Target, ribose 5-phosphate isomerase B from Bacillota: MKISIGSDHAGYLYKEEIKKYLAAKNIEVIDCGTYSQESCDYPIFAKKAALMVANGEADYGILVCSSGEGIMITANKVKGIRCGIGYNDDVARLIKQHNNANMIAFGASFMDLKDVLHRIDIFLNTEFEGGRHLRRVNEIE

Starting binder, a 66-residue minibinder: MVTFLVLLRKGKDVDLYEFEVPDTEESIKEAEEILSKEKKILSEYGIKLYAFLEKDGVIENVPLKN

Modelled complex:
Amino acid sequence: MKISIGSDHAGYLYKEEIKKYLAAKNIEVIDCGTYSQESCDYPIFAKKAALMVANGEADYGILVCSSGEGIMITANKVKGIRCGIGYNDDVARLIKQHNNANMIAFGASFMDLKDVLHRIDIFLNTEFEGGRHLRRVNEIE
Amino acid sequence: MVTFLVLLRKGKDVDLYEFEVPDTEESIKEAEEILSKEKKILSEYGIKLYAFLEKDGVIENVPLKN
Repeated sequence: MKISIGSDHAGYLYKEEIKKYLAAKNIEVIDCGTYSQESCDYPIFAKKAALMVANGEADYGILVCSSGEGIMITANKVKGIRCGIGYNDDVARLIKQHNNANMIAFGASFMDLKDVLHRIDIFLNTEFEGGRHLRRVNEIE
Repeated sequence: MVTFLVLLRKGKDVDLYEFEVPDTEESIKEAEEILSKEKKILSEYGIKLYAFLEKDGVIENVPLKN
């Protein structure tokens, strides 16, 4: 399993902790930036992470910014990306189960790191249900 | 104007750059030909090149020659 990860400066510290967490689980992480806490133009790093997923170089992507909204919106501009916000445990599961999300976003200003790590586990270990949901997902595409 | 996005990957290293061209079939085709040549050259150095086009707020893959 290969995971692309991206953030802006507000999400940088969370991104670095997520990298450590996934590395401890022997999951390959491709860090698409940002690479410091300095103010940055978040669309570039969201696009990098999303393009890695869209192109098959990563299986899933994780994005972090202040609220999760801007980085999610940017990622969803990439054709083939289905990015949702993991604002609680149920949603982290449902975006995978029902929407076949291939990316998940978090807001460092509104979510505790422990909850983010837990929701990453939920997202990565949940399978897409298929069935009636497959037709709806195909309509997005 | 339309924007090309170029994704470069070598191992764990990922880079992305952008450039604009006029929104004409001729300019887009010319950019695709240049990127196809770069893709072939860079592959010899273990660098994967992928191209994308951003137009009207949507980014999608641009198939290049191998």

The site is a helical surface of the target bearing I44, K47, K48, L51, M52 and N55, bordered by E28, V29, I30, E57, K77, V78 and K79. The binder faces it with four strands. All structures and binding effects here are computed, not measured, and may be mistaken.

Substitutions are always in the binder. Each variant is made from the best design so far and compared with it, and is carried forward only if predicted to be better.

## Variant 1: E18L and E54Q

Problem: State how E18L with E54Q alters the predicted interaction between binder and target.

Solution: It is greatly diminished. E18 in strand 2 and E54 in strand 3 form salt bridges with target K47. Neither replacement is charged, and the complex can no longer be modelled reliably, plausibly because the lysine loses its acidic partners.

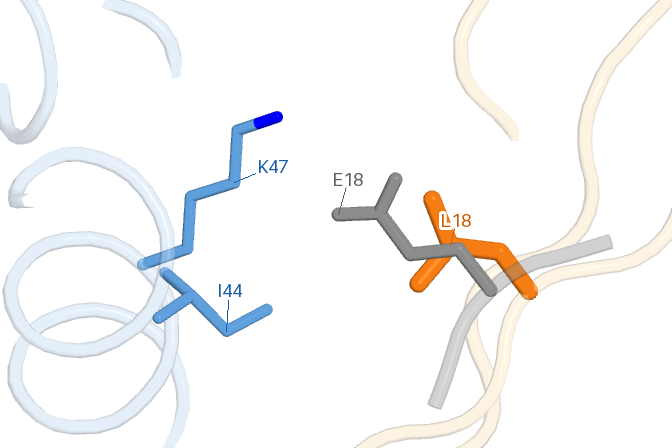
E18L beside target I44 and K47, with the old side chain gray, the new one orange and target residues blue. Throughout, dashed lines are the polar contacts of just the one model drawn; the text follows the consensus of the predictions, so the two can differ.

## Variant 2: K12N

Problem: Is the interaction likely to be reinforced by K12N?

Solution: No, it is predicted to stay much as it is. K12, in a binder loop, only grazes target I30. Asparagine brushes target E28 and I30 just as lightly, so little seems at stake.

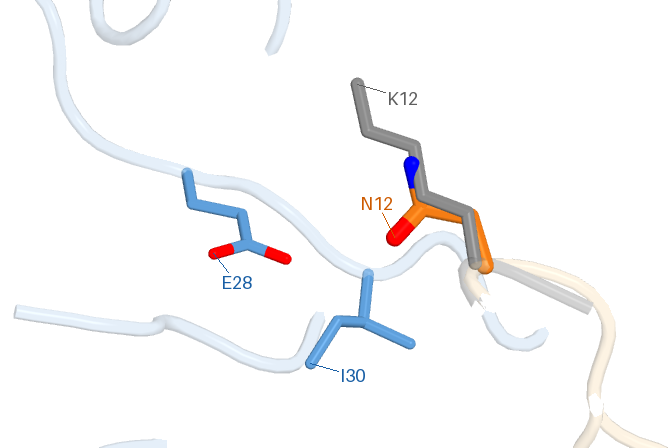
K12N with target E28 and I30.

## Variant 3: I59L

Problem: Determine whether predicted binding rises after I59L.

Solution: No, it falls. I59, in strand 4, rests against target K47 and V78 while its backbone hydrogen-bonds to those of target K77 and K79. With leucine, the binder's placement becomes uncertain. The side chains are equal in size but branch differently, suggesting that shape matters here.

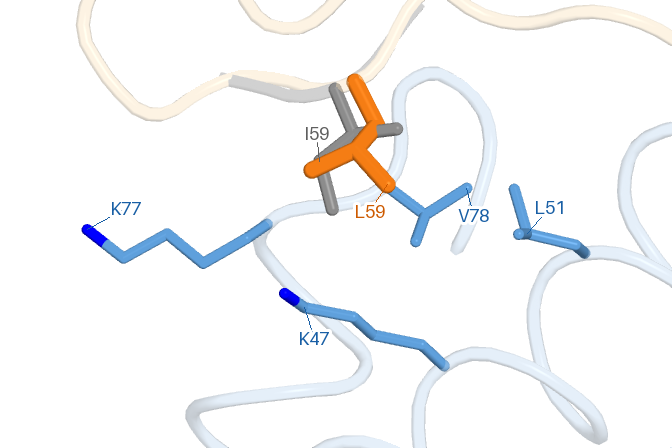
I59L among target K47, L51, K77 and V78.

## Variant 4: K12F

Problem: State how K12F alters the modelled interaction.

Solution: It is essentially unaltered. The loop trades a faint touch on target I30 for ring packing against target E28, and binder R9 now meets I30. These peripheral contacts apparently add little.

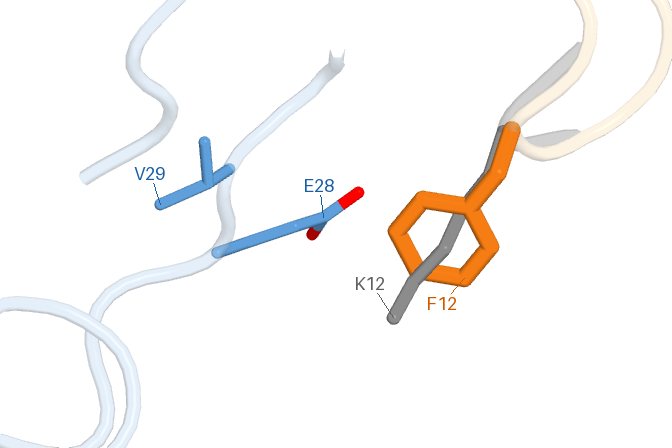
K12F near target E28 and V29.

## Variant 5: V58A and E60R

Problem: Are V58A and E60R together likely to reinforce the interaction?

Solution: No, they likely undermine it. In strand 4, V58 skims target K77, while E60 lies against target K79 and forms a salt bridge with it. The variant has no dependable modelled position. Arginine may repel K79, though the alanine could also contribute.

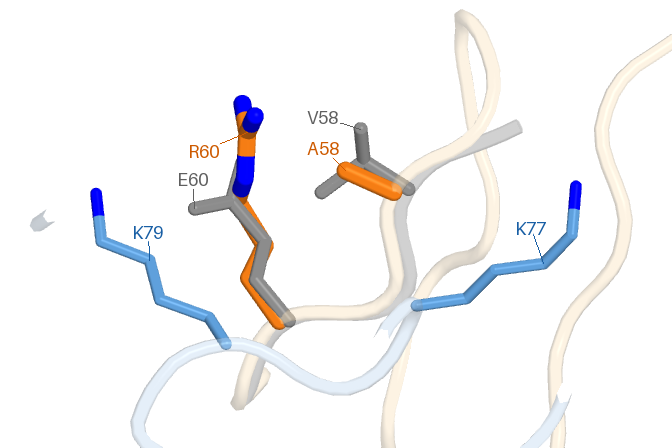
E60R and V58A with target K77 and K79.

## Variant 6: Y50M and I59V

Problem: Determine whether predicted binding rises after Y50M with I59V.

Solution: No, it drops. Y50, in strand 3, contacts target N55 and E57 and hydrogen-bonds to the latter, a bond methionine cannot replace. Valine offers less surface than I59 to target K47 and V78. No clear binding mode emerges, and either change could be responsible.

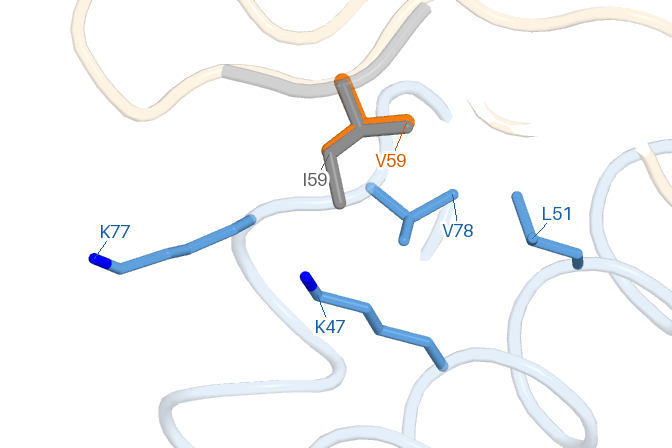
I59V facing target K47, L51, K77 and V78.

## Variant 7: R9Q and I59H

Problem: State how R9Q with I59H alters the predicted interaction.

Solution: It is sharply diminished. R9, in strand 1, forms salt bridges with target E28 and E57, which glutamine cannot make. Histidine puts a polar ring where I59 meets target V78 and K47. The binder's placement is unreliable, and the two effects cannot be separated.

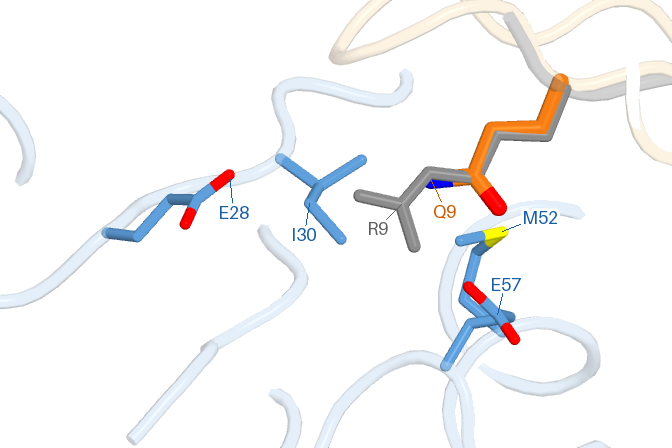
R9Q with target E28, I30, M52 and E57.

## Variant 8: V14P

Problem: Is V14P likely to reinforce the interaction?

Solution: No, it likely leaves it about the same. V14, in strand 2, sits against target K48 and M52, with a backbone hydrogen bond to that lysine. Proline, also compact and nonpolar, preserves all this and reaches target I30, with no evident benefit.

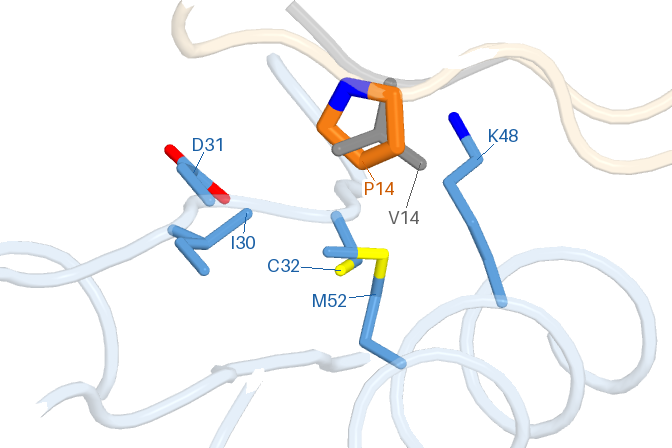
V14P among target I30, D31, C32, K48 and M52.

## Variant 9: R9V and I59W

Problem: Determine whether predicted binding rises after R9V with I59W.

Solution: Yes, it rises, and this becomes the best design so far. V9 keeps arginine's packing on target M52 and E57. It gives up the salt bridges and a hydrogen bond to the E57 backbone, but also removes a positive charge near target K2. W59 retains the backbone pairing and V78 contact, and leans on target K77 instead of K47.

Elsewhere, binder K48 settles against target E57, binder V58 meets target K79, and binder N61 hydrogen-bonds to target N55. Binder E18 and E54 lose their bridges to K47. Relief of repulsion or better packing may outweigh the losses, but neither substitution can be credited alone.

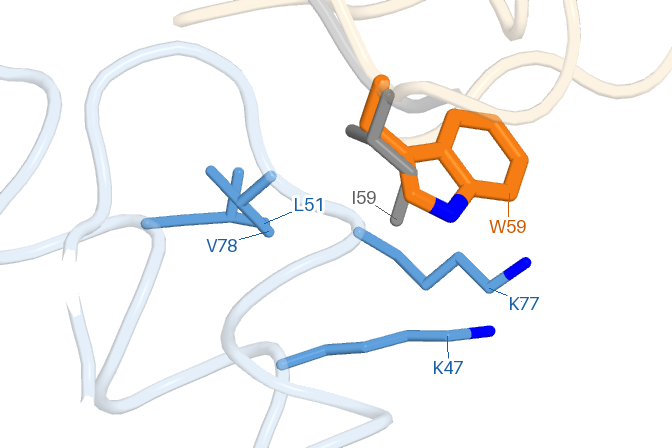
I59W beside target K47, L51, K77 and V78.

## Variant 10: Y50I and E60Y

Problem: State how Y50I with E60Y alters the modelled interaction.

Solution: It is severely diminished. Isoleucine cannot supply Y50's hydrogen bond to target E57, and tyrosine lacks the charge that pairs E60 with target K79. The binder finds no convincing position, perhaps because both polar links go at once.

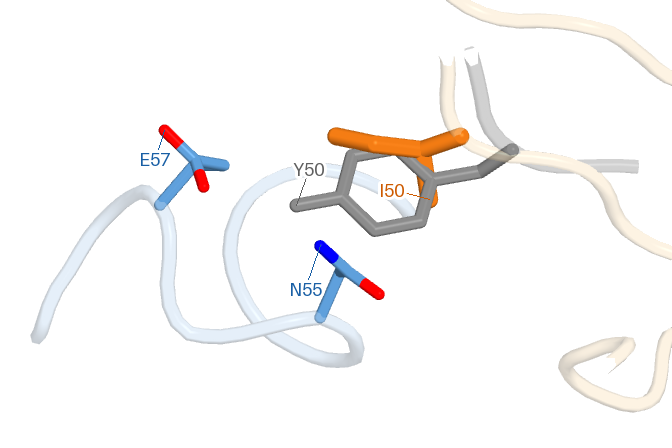
Y50I with target N55 and E57.

## Variant 11: K48E and Y50G

Problem: Are K48E and Y50G together likely to reinforce the interaction?

Solution: No, they likely undermine it badly. Binder K48 and Y50, both in strand 3, hold target E57 by a salt bridge and a hydrogen bond. The variant sets an acid against that acid and removes the ring for a glycine that may loosen the strand. Either could explain why no trustworthy complex results.

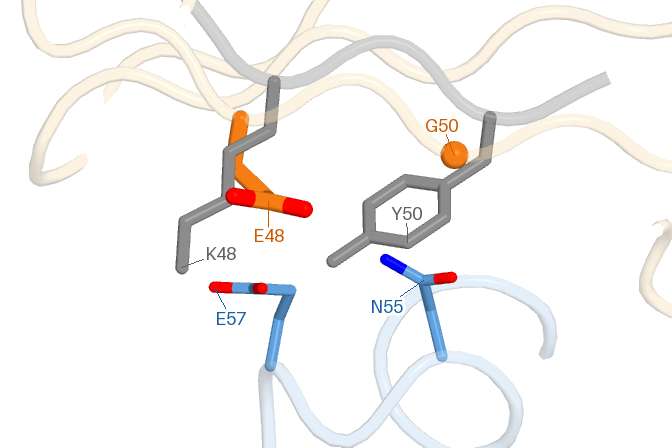
Y50G and K48E opposite target N55 and E57.

## Variant 12: F52H

Problem: Determine whether predicted binding rises after F52H.

Solution: Yes, it rises, and H52 is carried forward. In strand 3, F52 touches target L51 and N55, whereas histidine keeps only L51. Binder L5 gains contact with L51, and binder W59 with target K47. The smaller ring may let its neighbours settle closer.

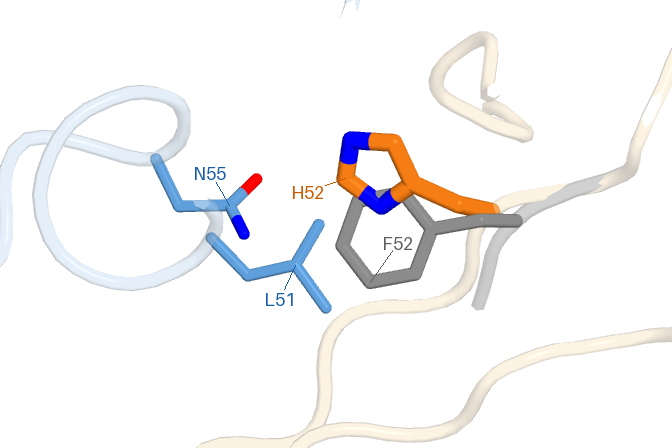
F52H next to target L51 and N55.

## Variant 13: V14I

Problem: State how V14I alters the predicted interaction.

Solution: It is diminished. Isoleucine keeps target M52 and reaches I30, but loses both the packing and the backbone hydrogen bond with target K48. Proline kept these and was tolerated, so the longer side chain may shift the strand away from that lysine.

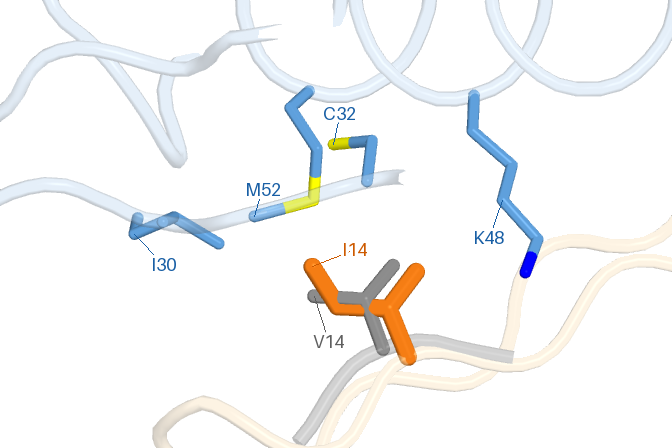
V14I among target I30, C32, K48 and M52.

## Variant 14: K29R and W59I

Problem: Are K29R and W59I together likely to reinforce the interaction?

Solution: Yes, they likely do, and both are carried forward. Position 29, in the binder's first helix, has no lasting target contact as either residue. The restored I59 matches tryptophan's contacts with target K47, K77 and V78, and its backbone pairing.

Binder E18 regains its salt bridge to K47, binder L16 meets that lysine too, and H52 hydrogen-bonds to target N55, while binder V58 leaves K79. The smaller isoleucine may give K47 room, although an indirect effect of R29 remains possible.

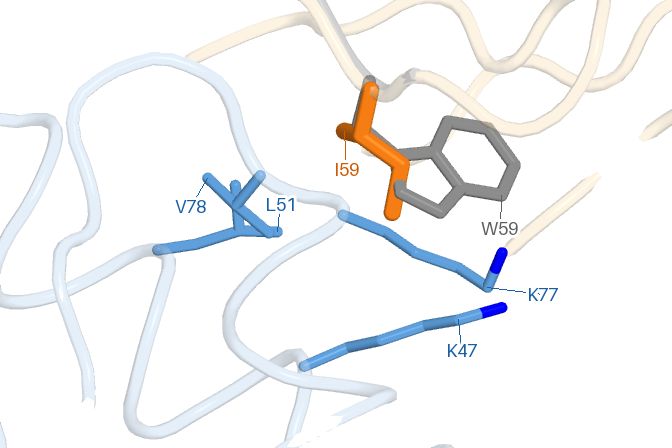
W59I with target K47, L51, K77 and V78.

## Variant 15: L5E and E18W

Problem: Determine whether predicted binding rises after L5E with E18W.

Solution: No, it declines. E5, in strand 1, keeps leucine's contact with target K47 and adds a salt bridge. W18 gives up its position's bridge and lies on target I44, which binder L16 no longer touches. The relocated acid apparently fails to compensate, or is itself unfavorable.

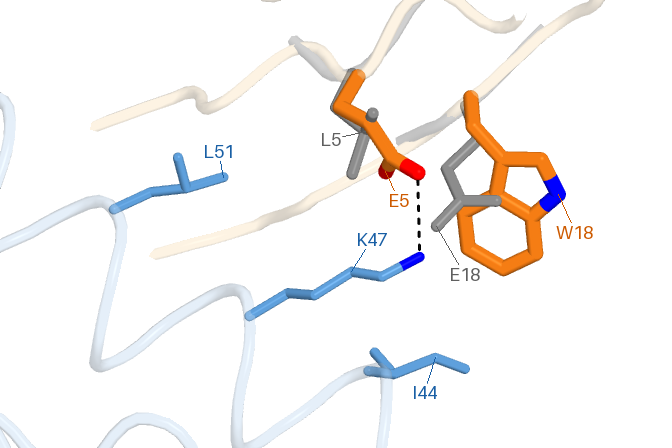
L5E and E18W near target I44, K47 and L51.

## Variant 16: L7F and E60S

Problem: State how L7F with E60S alters the modelled interaction.

Solution: It is diminished. L7, in strand 1, covers target L51 and M52, and phenylalanine extends to target K48. Binder V14 moves from that lysine to target C32, and binder K12 meets I30. Serine loses E60's salt bridge and scarcely reaches target K79. Crowding, the lost charge or both may be at fault.

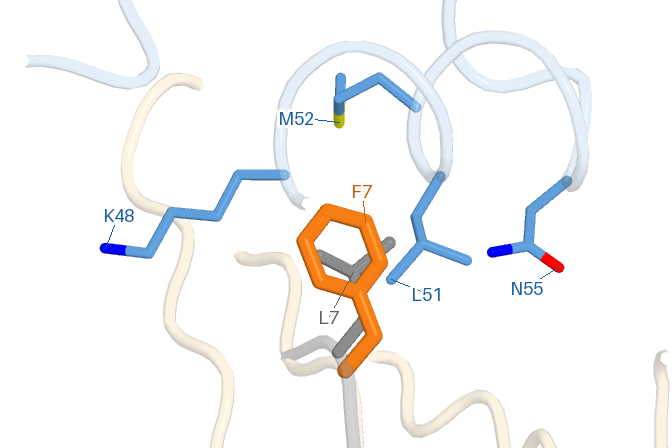
L7F beside target K48, L51, M52 and N55.

## Variant 17: E54Q

Problem: Is E54Q likely to reinforce the interaction?

Solution: No, it likely undermines it. In the best design so far, E54 forms a salt bridge with target K47, which glutamine only brushes. The side chains are nearly the same shape, so the charge appears to be what counts.

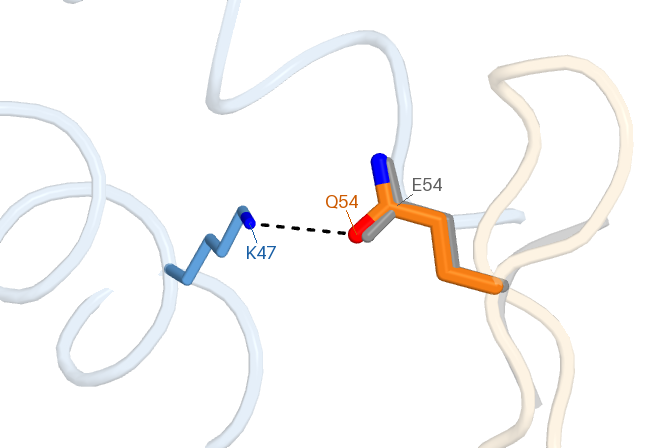
E54Q facing target K47.

## Variant 18: L7F

Problem: Determine whether predicted binding rises after L7F alone.

Solution: No, it falls. The ring again adds target K48 to leucine's L51 and M52 contacts, binder V14 shifts from K48 to target C32, and binder K12 meets I30. L7F is thus unfavorable even with E60 intact, probably because its bulk displaces a neighbour.

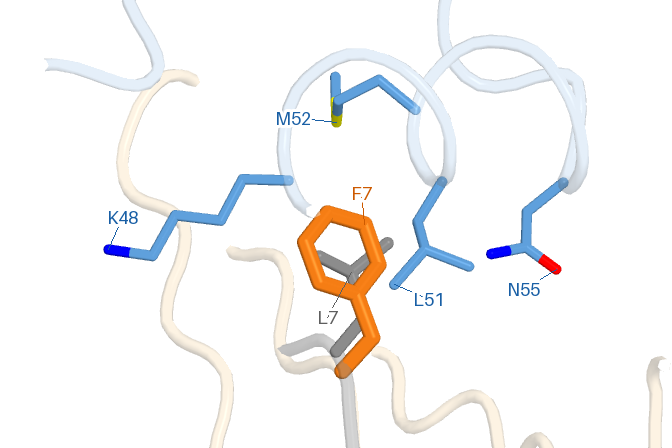
L7F among target K48, L51, M52 and N55.

## Variant 19: L5F and E18P

Problem: State how L5F with E18P alters the predicted interaction.

Solution: It is diminished. F5 lies against target K47 as leucine does, but P18 forfeits the salt bridge and makes no stable target contact. Binder E54 also loses its bridge to K47, and I59 its packing on target K77. Proline may distort the strand, or the ring may crowd the lysine.

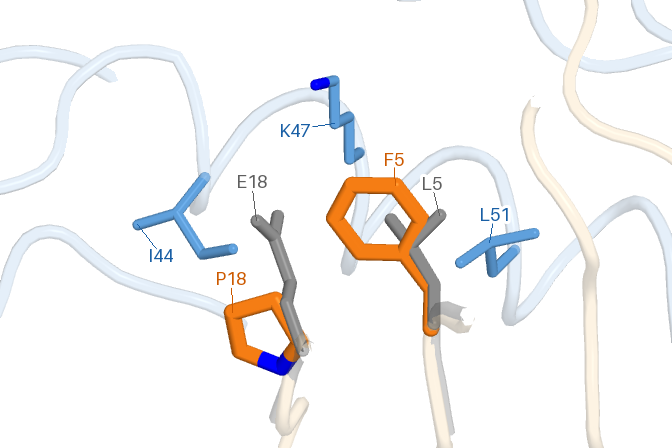
L5F and E18P with target I44, K47 and L51.

## What this target wants

The best design overall is variant 14: MVTFLVLLVKGKDVDLYEFEVPDTEESIREAEEILSKEKKILSEYGIKLYAHLEKDGVIENVPLKN

It differs from the start by R9V, K29R and F52H, and is predicted to bind far better, with a confidently modelled interface.

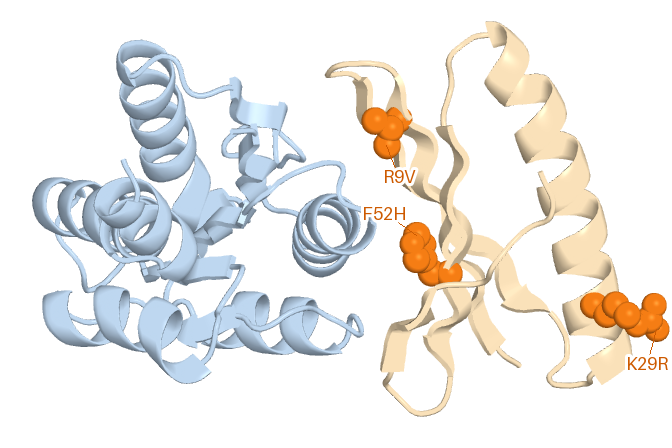
The whole final complex, with the target pale blue, the binder pale orange and side chains that differ from the start as orange spheres.

The predictions favor moderately sized nonpolar side chains along the target's helix: binder L5, L7, V9, V14 and L16 cover target I44, K47, K48, L51 and M52. Histidine is preferred to phenylalanine at binder position 52, between target L51 and N55. Isoleucine suits position 59, packing beside target V78 while its backbone pairs with K77 and K79.

Around this core, the predictions favor complementary charges and hydrogen bonds: binder E18 and E54 for target K47, binder E60 for target K79, and binder K48 and Y50 for target E57. Of these, only E54 is tested alone. The binder's loop position 12 tolerates quite different residues.

The predictions argue against removing those polar partners, and against phenylalanine at binder position 7, isoleucine at 14 or leucine at 59. A new contact is no gain in itself, especially when it comes at the expense of an existing one.